# Tuning a minibinder against the signal transduction protein TRAP

Target, bacterial TRAP or one domain of it: MITVNIYYSGNKGNARKFAEEMNRTGIVDRIKAQPGNTRYEYFIPVDDPETILLIDSWENQEAIDKHHASEMISEITELREKYDLRMKVERYVSDELGEHDAKFIRE

Starting binder, 85 residues: RRVLSLEELEALLENRPSNIRILRAEIYGRPEEGEVRLNFILQDADGEILEGSVDWEDILDEVGGDEEAARARARRLINAAAAFI

The two are predicted to dock like this:
Amino acid sequence: MITVNIYYSGNKGNARKFAEEMNRTGIVDRIKAQPGNTRYEYFIPVDDPETILLIDSWENQEAIDKHHASEMISEITELREKYDLRMKVERYVSDELGEHDAKFIRE
Amino acid sequence: RRVLSLEELEALLENRPSNIRILRAEIYGRPEEGEVRLNFILQDADGEILEGSVDWEDILDEVGGDEEAARARARRLINAAAAFI
Repeated sequence: MITVNIYYSGNKGNARKFAEEMNRTGIVDRIKAQPGNTRYEYFIPVDDPETILLIDSWENQEAIDKHHASEMISEITELREKYDLRMKVERYVSDELGEHDAKFIRE
Repeated sequence: RRVLSLEELEALLENRPSNIRILRAEIYGRPEEGEVRLNFILQDADGEILEGSVDWEDILDEVGGDEEAARARARRLINAAAAFI
């Protein structure tokens, strides 16, 4: 599983307006319906209400590549430009639980 | 670790070879205002870390001070970078 954190920031209110429009126009629902998407959620940092964190998770790189080839990328890019957003991106790959680590999982 | 030239970074972003991954990025640009900030930490298929950093002055220097050319090139590069996300 691959998780990409995207921190959006901009002028006052713009990141929140961006996230609201992504939801209102149905783009988020379309992304979540794409094969291999496992998470697409927006969060607001407690100490920085002008930043929006997106947690964006996919089963594998092939799923991400198909998403990037879709026409939705143009729609998302236009919205990022409309709201004049700065982005910081962090990519992570999930680690697997070993038997040792499984002991700490509550059932 | 290897530092990428502007041309090398452009080629990676525009061609998007399947064996290059973005580990970290910072993407910001208002080319009409001379504000561009692109920072990348990439990984190739061999696991080698590649670093790229581009600002407005880098692009402007590459096109010989032609501001219209710099804005066009910056816009294209920002769009290519955003499509990686």

The site centers on the target strand from Arg86 to Tyr92, which pairs with the binder's strand 1 through backbone hydrogen bonds. The binder's helix 3 lies near the target's Thr77, Arg80 and Glu81, and its terminal Ile85 rests on the target's Ile6 and Val89.

Every structure and outcome here is a computed prediction, with no experiment behind it. Each mutant is made from, and compared with, the template: the best design so far.

## Helix 3

Q: What does R75Y do in the binder's helix 3?

A: It scores level with the template, which is kept. Neither arginine nor tyrosine makes lasting contact with the target, so the interface probably has little stake in this side chain.

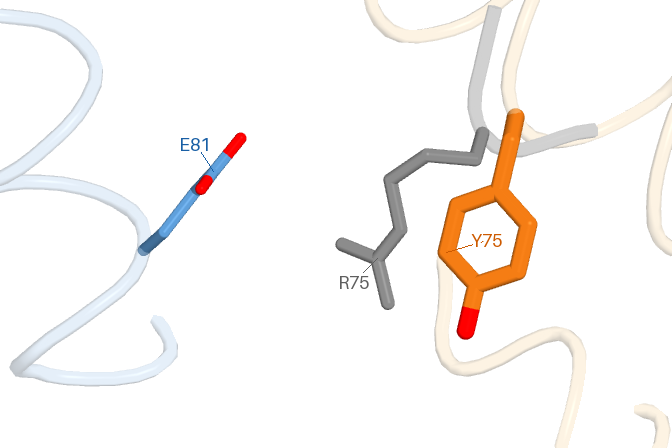
R75Y near the target's Glu81, with the old side chain gray, the new one orange and target residues blue. Throughout, dashed lines are the polar contacts of just the one model drawn; the discussion ignores those that don't recur across predictions.

Q: What about N79R, a turn further along the helix?

A: It is expected to enhance affinity and becomes the template. Asn79 only grazes the target's Thr77 and Glu81, whereas the longer, positive arginine lies against Glu81 and forms a salt bridge with it, the likely source of the gain. Elsewhere, binder Arg21 and Ile85 pick up packing on the target's Gln61 and Met87, respectively, while binder Arg30 loses its packing on Asp84.

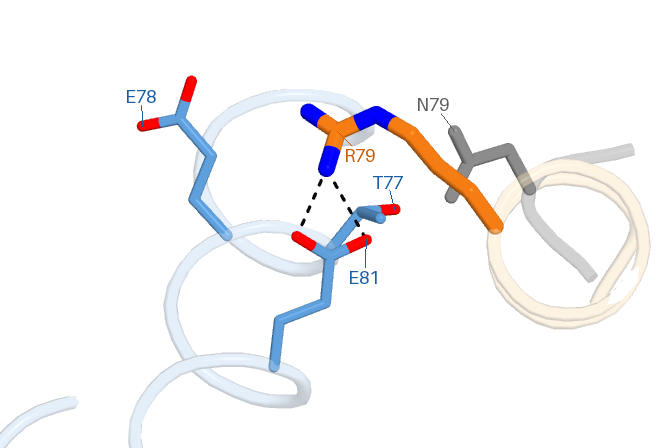
N79R with the target's Thr77, Glu78 and Glu81.

## Strand 1 and helix 3

Q: How does R21V, in strand 1, compare?

A: It is predicted to be tolerated, without gain, so Arg21 stays. The arginine hydrogen-bonds to the target's Gln61 but also sits near the like-charged Arg91. Valine packs on both residues while shedding the bond and the repulsion, changes that may cancel.

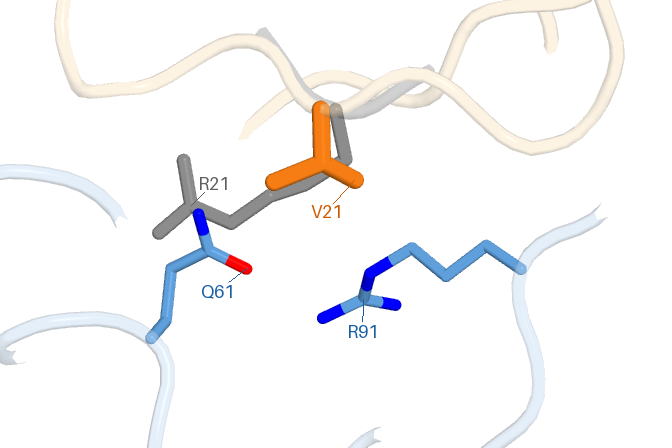
R21V with the target's Gln61 and Arg91.

Q: What follows from E26D, which shortens an acid in the same strand?

A: The mutant is superior by the score, and Asp26 is carried forward. Glu26 packs on the target's Lys88. Aspartate keeps that contact and adds a salt bridge to the target's Arg86. The charge is the same, so the shorter chain presumably places the carboxylate better.

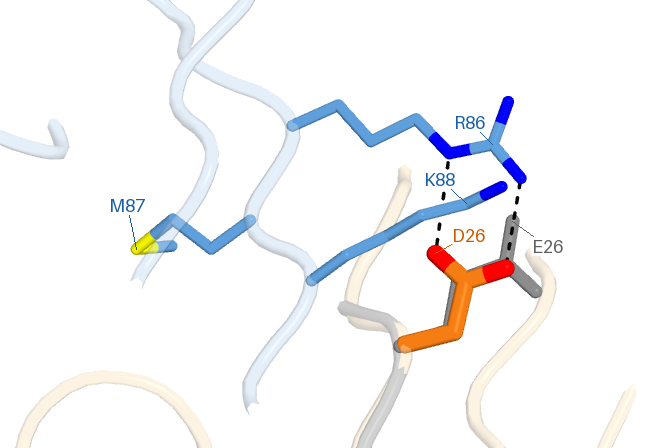
E26D with the target's Arg86, Met87 and Lys88.

Q: What happens when R79N restores the starting residue in helix 3?

A: The reversal is predicted to destabilize the complex, and Arg79 is retained. Asparagine only brushes the target's Glu81, forfeiting both packing and salt bridge, while binder Ile85 trades the target's Met87 for Ile6. The preference for arginine thus holds with Asp26 present too.

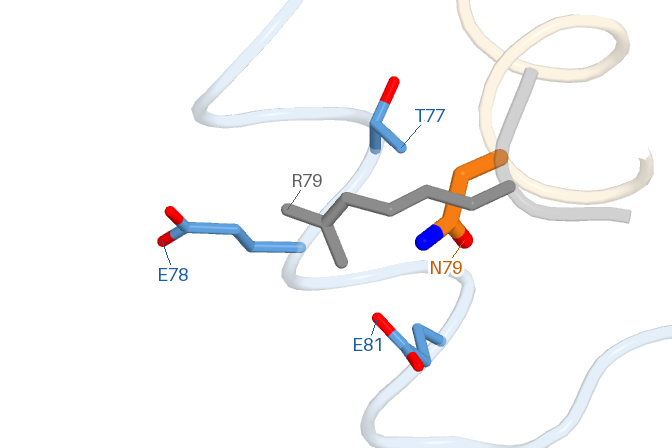
R79N with the target's Thr77, Glu78 and Glu81.

Q: And D26Q, which puts a neutral amide in strand 1?

A: It scores far below the template and is dropped. The salt bridge to the target's Arg86 disappears, and glutamine makes only glancing contact with Met87 and Lys88. Taken with glutamate, this suggests that both negative charge and short reach matter beside these basic target residues.

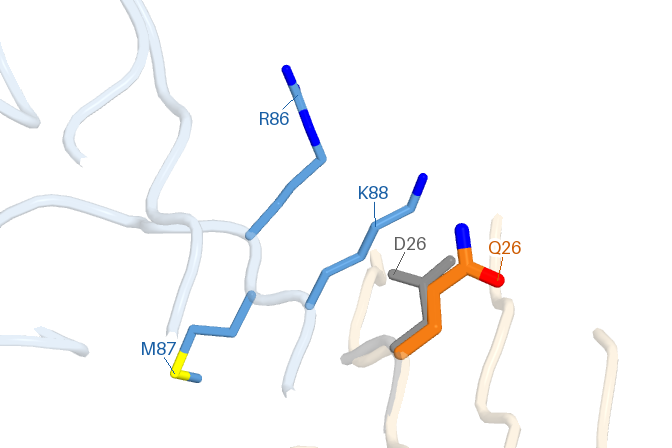
D26Q with the target's Arg86, Met87 and Lys88.

## Strand 1 and the loop before it

Q: How does the binder respond to A25I, midway along strand 1?

A: The mutation is expected to reduce affinity sharply, so Ala25 stays. Both residues pair backbones with the target's Val89 and pack against it, and the only loss is binder Arg30's hydrogen bond to the target's Asn11. The contacts hardly explain so large a drop, though a bulky side chain may crowd the paired strands.

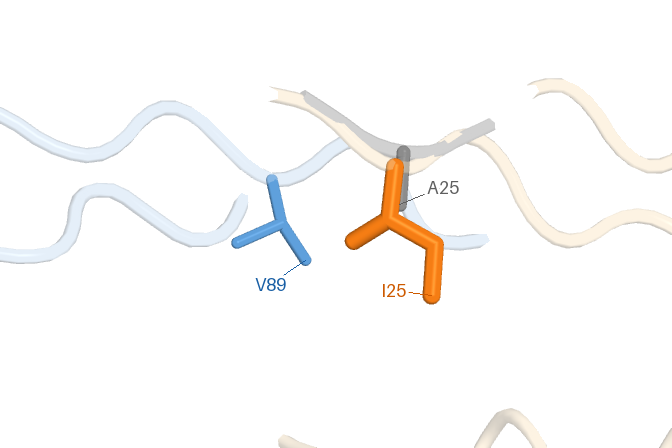
A25I with the target's Val89.

Q: What does I22M change, earlier in the strand?

A: The score is about the same, and the template stands. Ile22 skims the target's Val89 and Arg91, and methionine skims only Arg91. Binder Ile85 gains packing on the target's Ile6, with no evident benefit. Position 22 seems too peripheral for this hydrophobic swap to count.

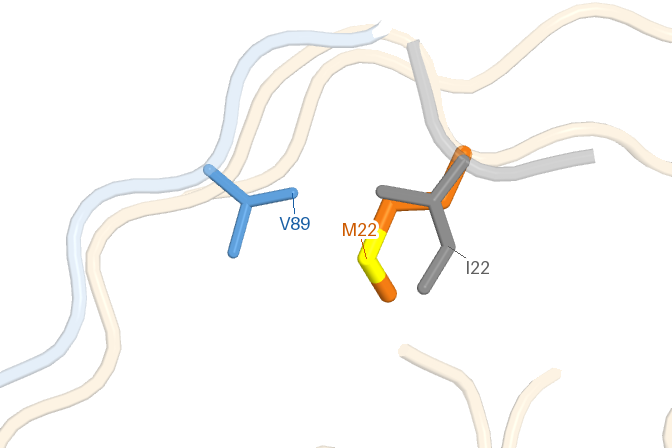
I22M with the target's Val89.

Q: What of S18N, in the loop leading into strand 1?

A: It is predicted to be neutral and is not adopted. Serine and asparagine can both donate hydrogen bonds, but neither does more than graze the target's Asp65.

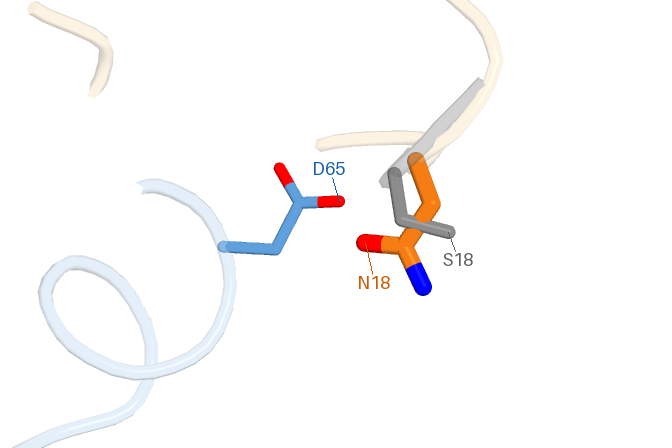
S18N with the target's Asp65.

Q: Where does A25G, which removes a side chain from strand 1, leave the design?

A: It scores on a par with the template, which keeps Ala25. Glycine gives up packing on the target's Val89 but preserves the backbone pairing. Alanine's methyl group therefore appears dispensable.

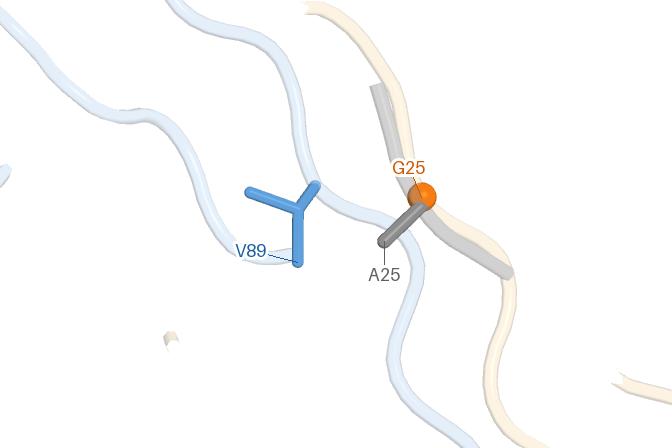
A25G with the target's Val89.

Q: What comes of Y28I, further down the strand?

A: The mutant is inferior by the score and is set aside. Isoleucine packs on the target's Arg86, as tyrosine does, but the neighbors change. Binder Asp26 loses its salt bridge to Arg86 and its packing on Lys88, binder Arg30 now sits near the like-charged Arg86, and Ile85 leaves the target's Met87. A flat ring may hold Arg86 where Asp26 can reach it.

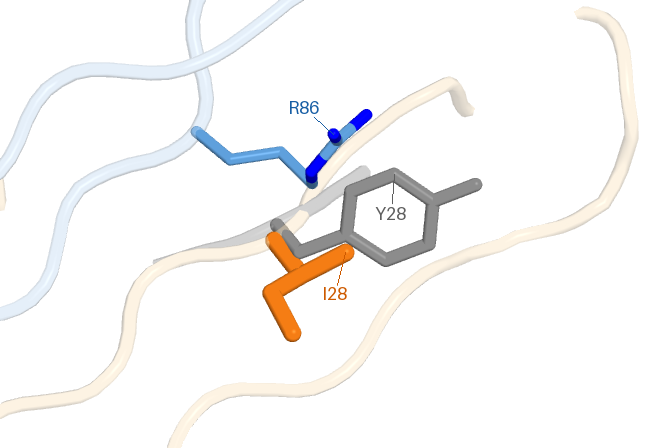
Y28I with the target's Arg86.

Q: How does R21V fare now that the template carries Asp26?

A: It again scores about even, and Arg21 remains. Valine packs on the target's Arg91 without the charge repulsion but loses touch with Gln61, while binder Arg30 regains packing on the target's Asp84. Relieving a like-charge pair evidently need not improve a design.

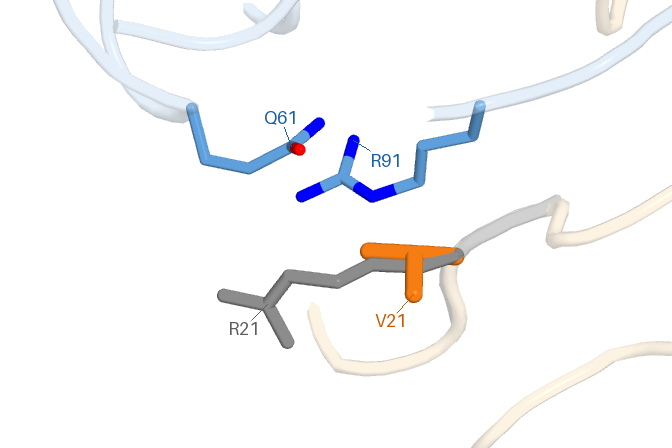
R21V with the target's Gln61 and Arg91.

Q: What does A25V do in the middle of the strand?

A: It is predicted to be damaging and is discarded. Backbone pairing and packing with the target's Val89 persist. Binder Arg16 gains packing and a hydrogen bond with the target's His68, while Arg21 loses Gln61. These shifts offer no clear cause, but the size trend suggests limited room: glycine matches alanine, valine scores lower and isoleucine far lower.

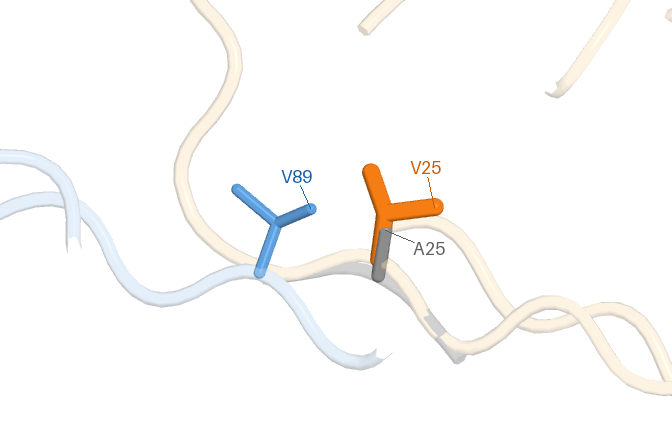
A25V with the target's Val89.

Q: And Y28F, which removes the tyrosine hydroxyl?

A: It is predicted to be tolerated, with no advantage, so Tyr28 is kept. Phenylalanine still packs on the target's Arg86, and the only contact lost is between binder Arg21 and the target's Gln61. Set beside isoleucine, this points to the aromatic ring as the useful feature, as rings stack well against arginine's flat guanidinium group.

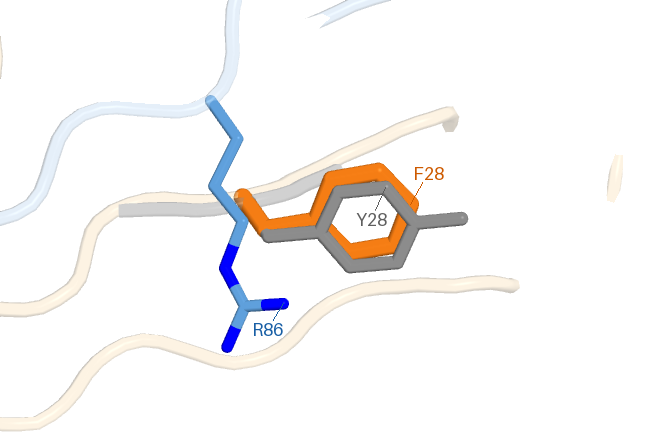
Y28F with the target's Arg86.

## Helix 3 and the paired strands

Q: What is the effect of A82L, near the end of helix 3?

A: It is predicted to stabilize the complex and joins the template. Ala82 offers only a backbone hydrogen bond to the target's Arg80. Leucine keeps it and packs against Arg80 and Glu81, plausibly covering the nonpolar stems of these charged residues. Binder Arg16 and Ile85 also gain packing on the target's His68 and Ile6, respectively, although binder Ile27 loses its packing on Met87.

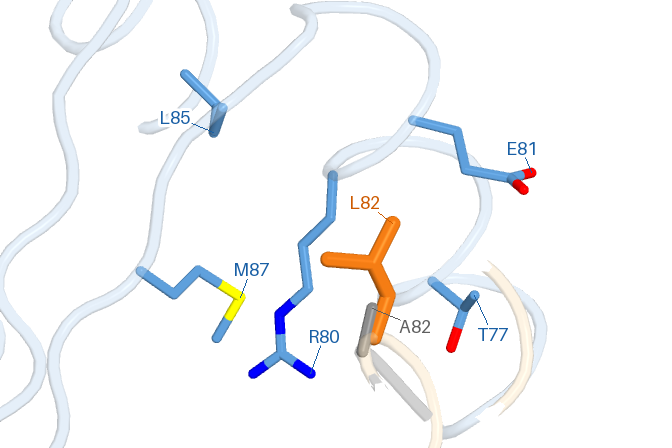
A82L with the target's Thr77, Arg80, Glu81, Leu85 and Met87.

Q: How does R79E, a charge reversal in the same helix, turn out?

A: It is expected to reduce affinity, and Arg79 stays. Arginine packs on the target's Thr77 and Glu81 and forms a salt bridge with the latter. Glutamate loses all of this and brings its negative charge close to Glu81. As with asparagine, the result supports a preference for a long, positive side chain.

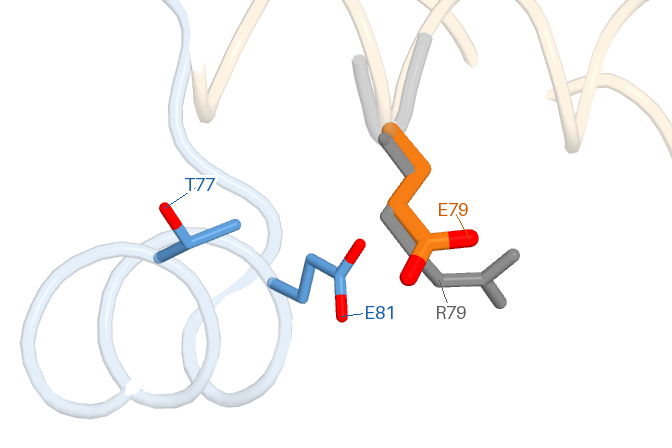
R79E with the target's Thr77 and Glu81.

Q: What does R30Y do at the far end of strand 1?

A: It is predicted to be severely damaging and is not kept. Arg30 forms a salt bridge with the target's Asp84 and a hydrogen bond with Asn11. Tyrosine instead hydrogen-bonds to Asp84 and packs on Asp84, Leu85 and Arg86, but the binder adopts a different pose. Arginine may help anchor the strand, though the shift makes it hard to blame any single contact.

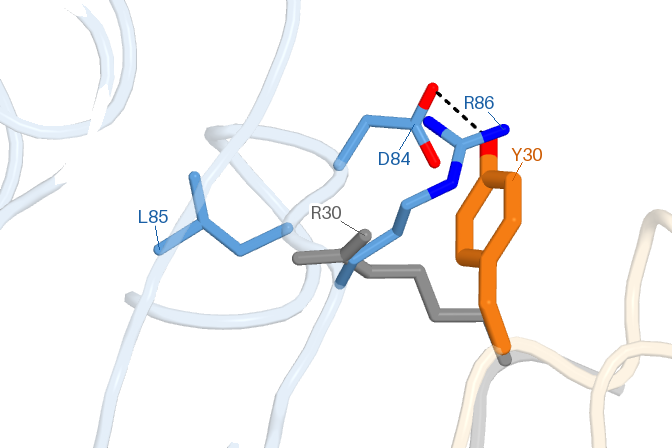
R30Y with the target's Asp84, Leu85 and Arg86, the old binder laid onto the new pose.

Q: How does A25I compare on the template that carries Leu82?

A: It again scores far below the template, so Ala25 is retained. Pairing and packing with the target's Val89 survive, and this time binder Ile85 loses its packing on the target's Ile6. A similar drop with a different side effect points to bulk at position 25 itself, although the contacts do not show it directly.

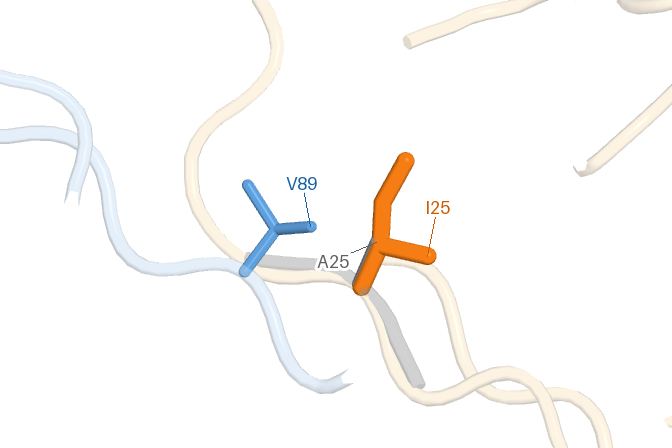
A25I with the target's Val89.

## The whole interface

The best design is E26D+N79R+A82L. It scores far above the starting binder, and its interface is predicted with confidence.

Final binder: RRVLSLEELEALLENRPSNIRILRADIYGRPEEGEVRLNFILQDADGEILEGSVDWEDILDEVGGDEEAARARARRLIRAALAFI

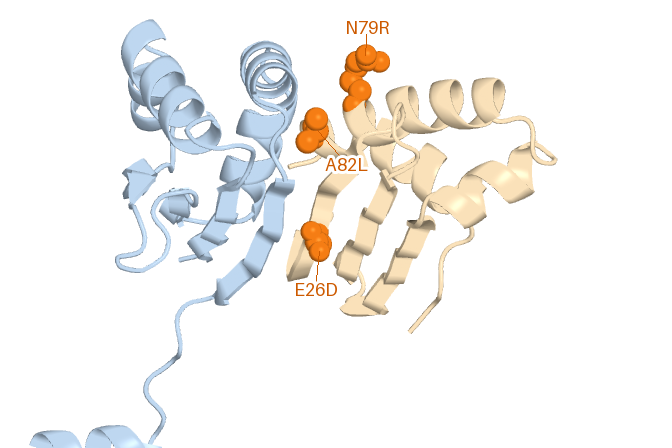
The final complex, with the target pale blue, the binder pale orange and side chains that differ from the start as orange spheres.

The predicted interface rests on backbone pairing of binder Leu23, Ala25 and Ile27 with the target's Arg91, Val89 and Met87. Binder Ile85, never mutated, adds hydrophobic packing on the target's Ile6, Met87 and Val89.

Along strand 1, the predictions favor alanine or glycine at position 25, a short acid at 26 for the target's Arg86, an aromatic ring at 28 against that same arginine, and arginine at 30 for the target's Asp84 and Asn11. In helix 3, they favor arginine at 79 opposite the target's Glu81, and leucine at 82 against Arg80 and Glu81. Binder positions 18, 21, 22 and 75 appear indifferent to the substitutions tried.

The predictions argue against valine and especially isoleucine at 25, glutamine at 26, isoleucine at 28, tyrosine at 30, and asparagine or glutamate at 79. Overall, they favor a binder that keeps bulk away from the target's Val89 at position 25 and meets Glu81, Asp84 and Arg86 with opposite charges of suitable reach.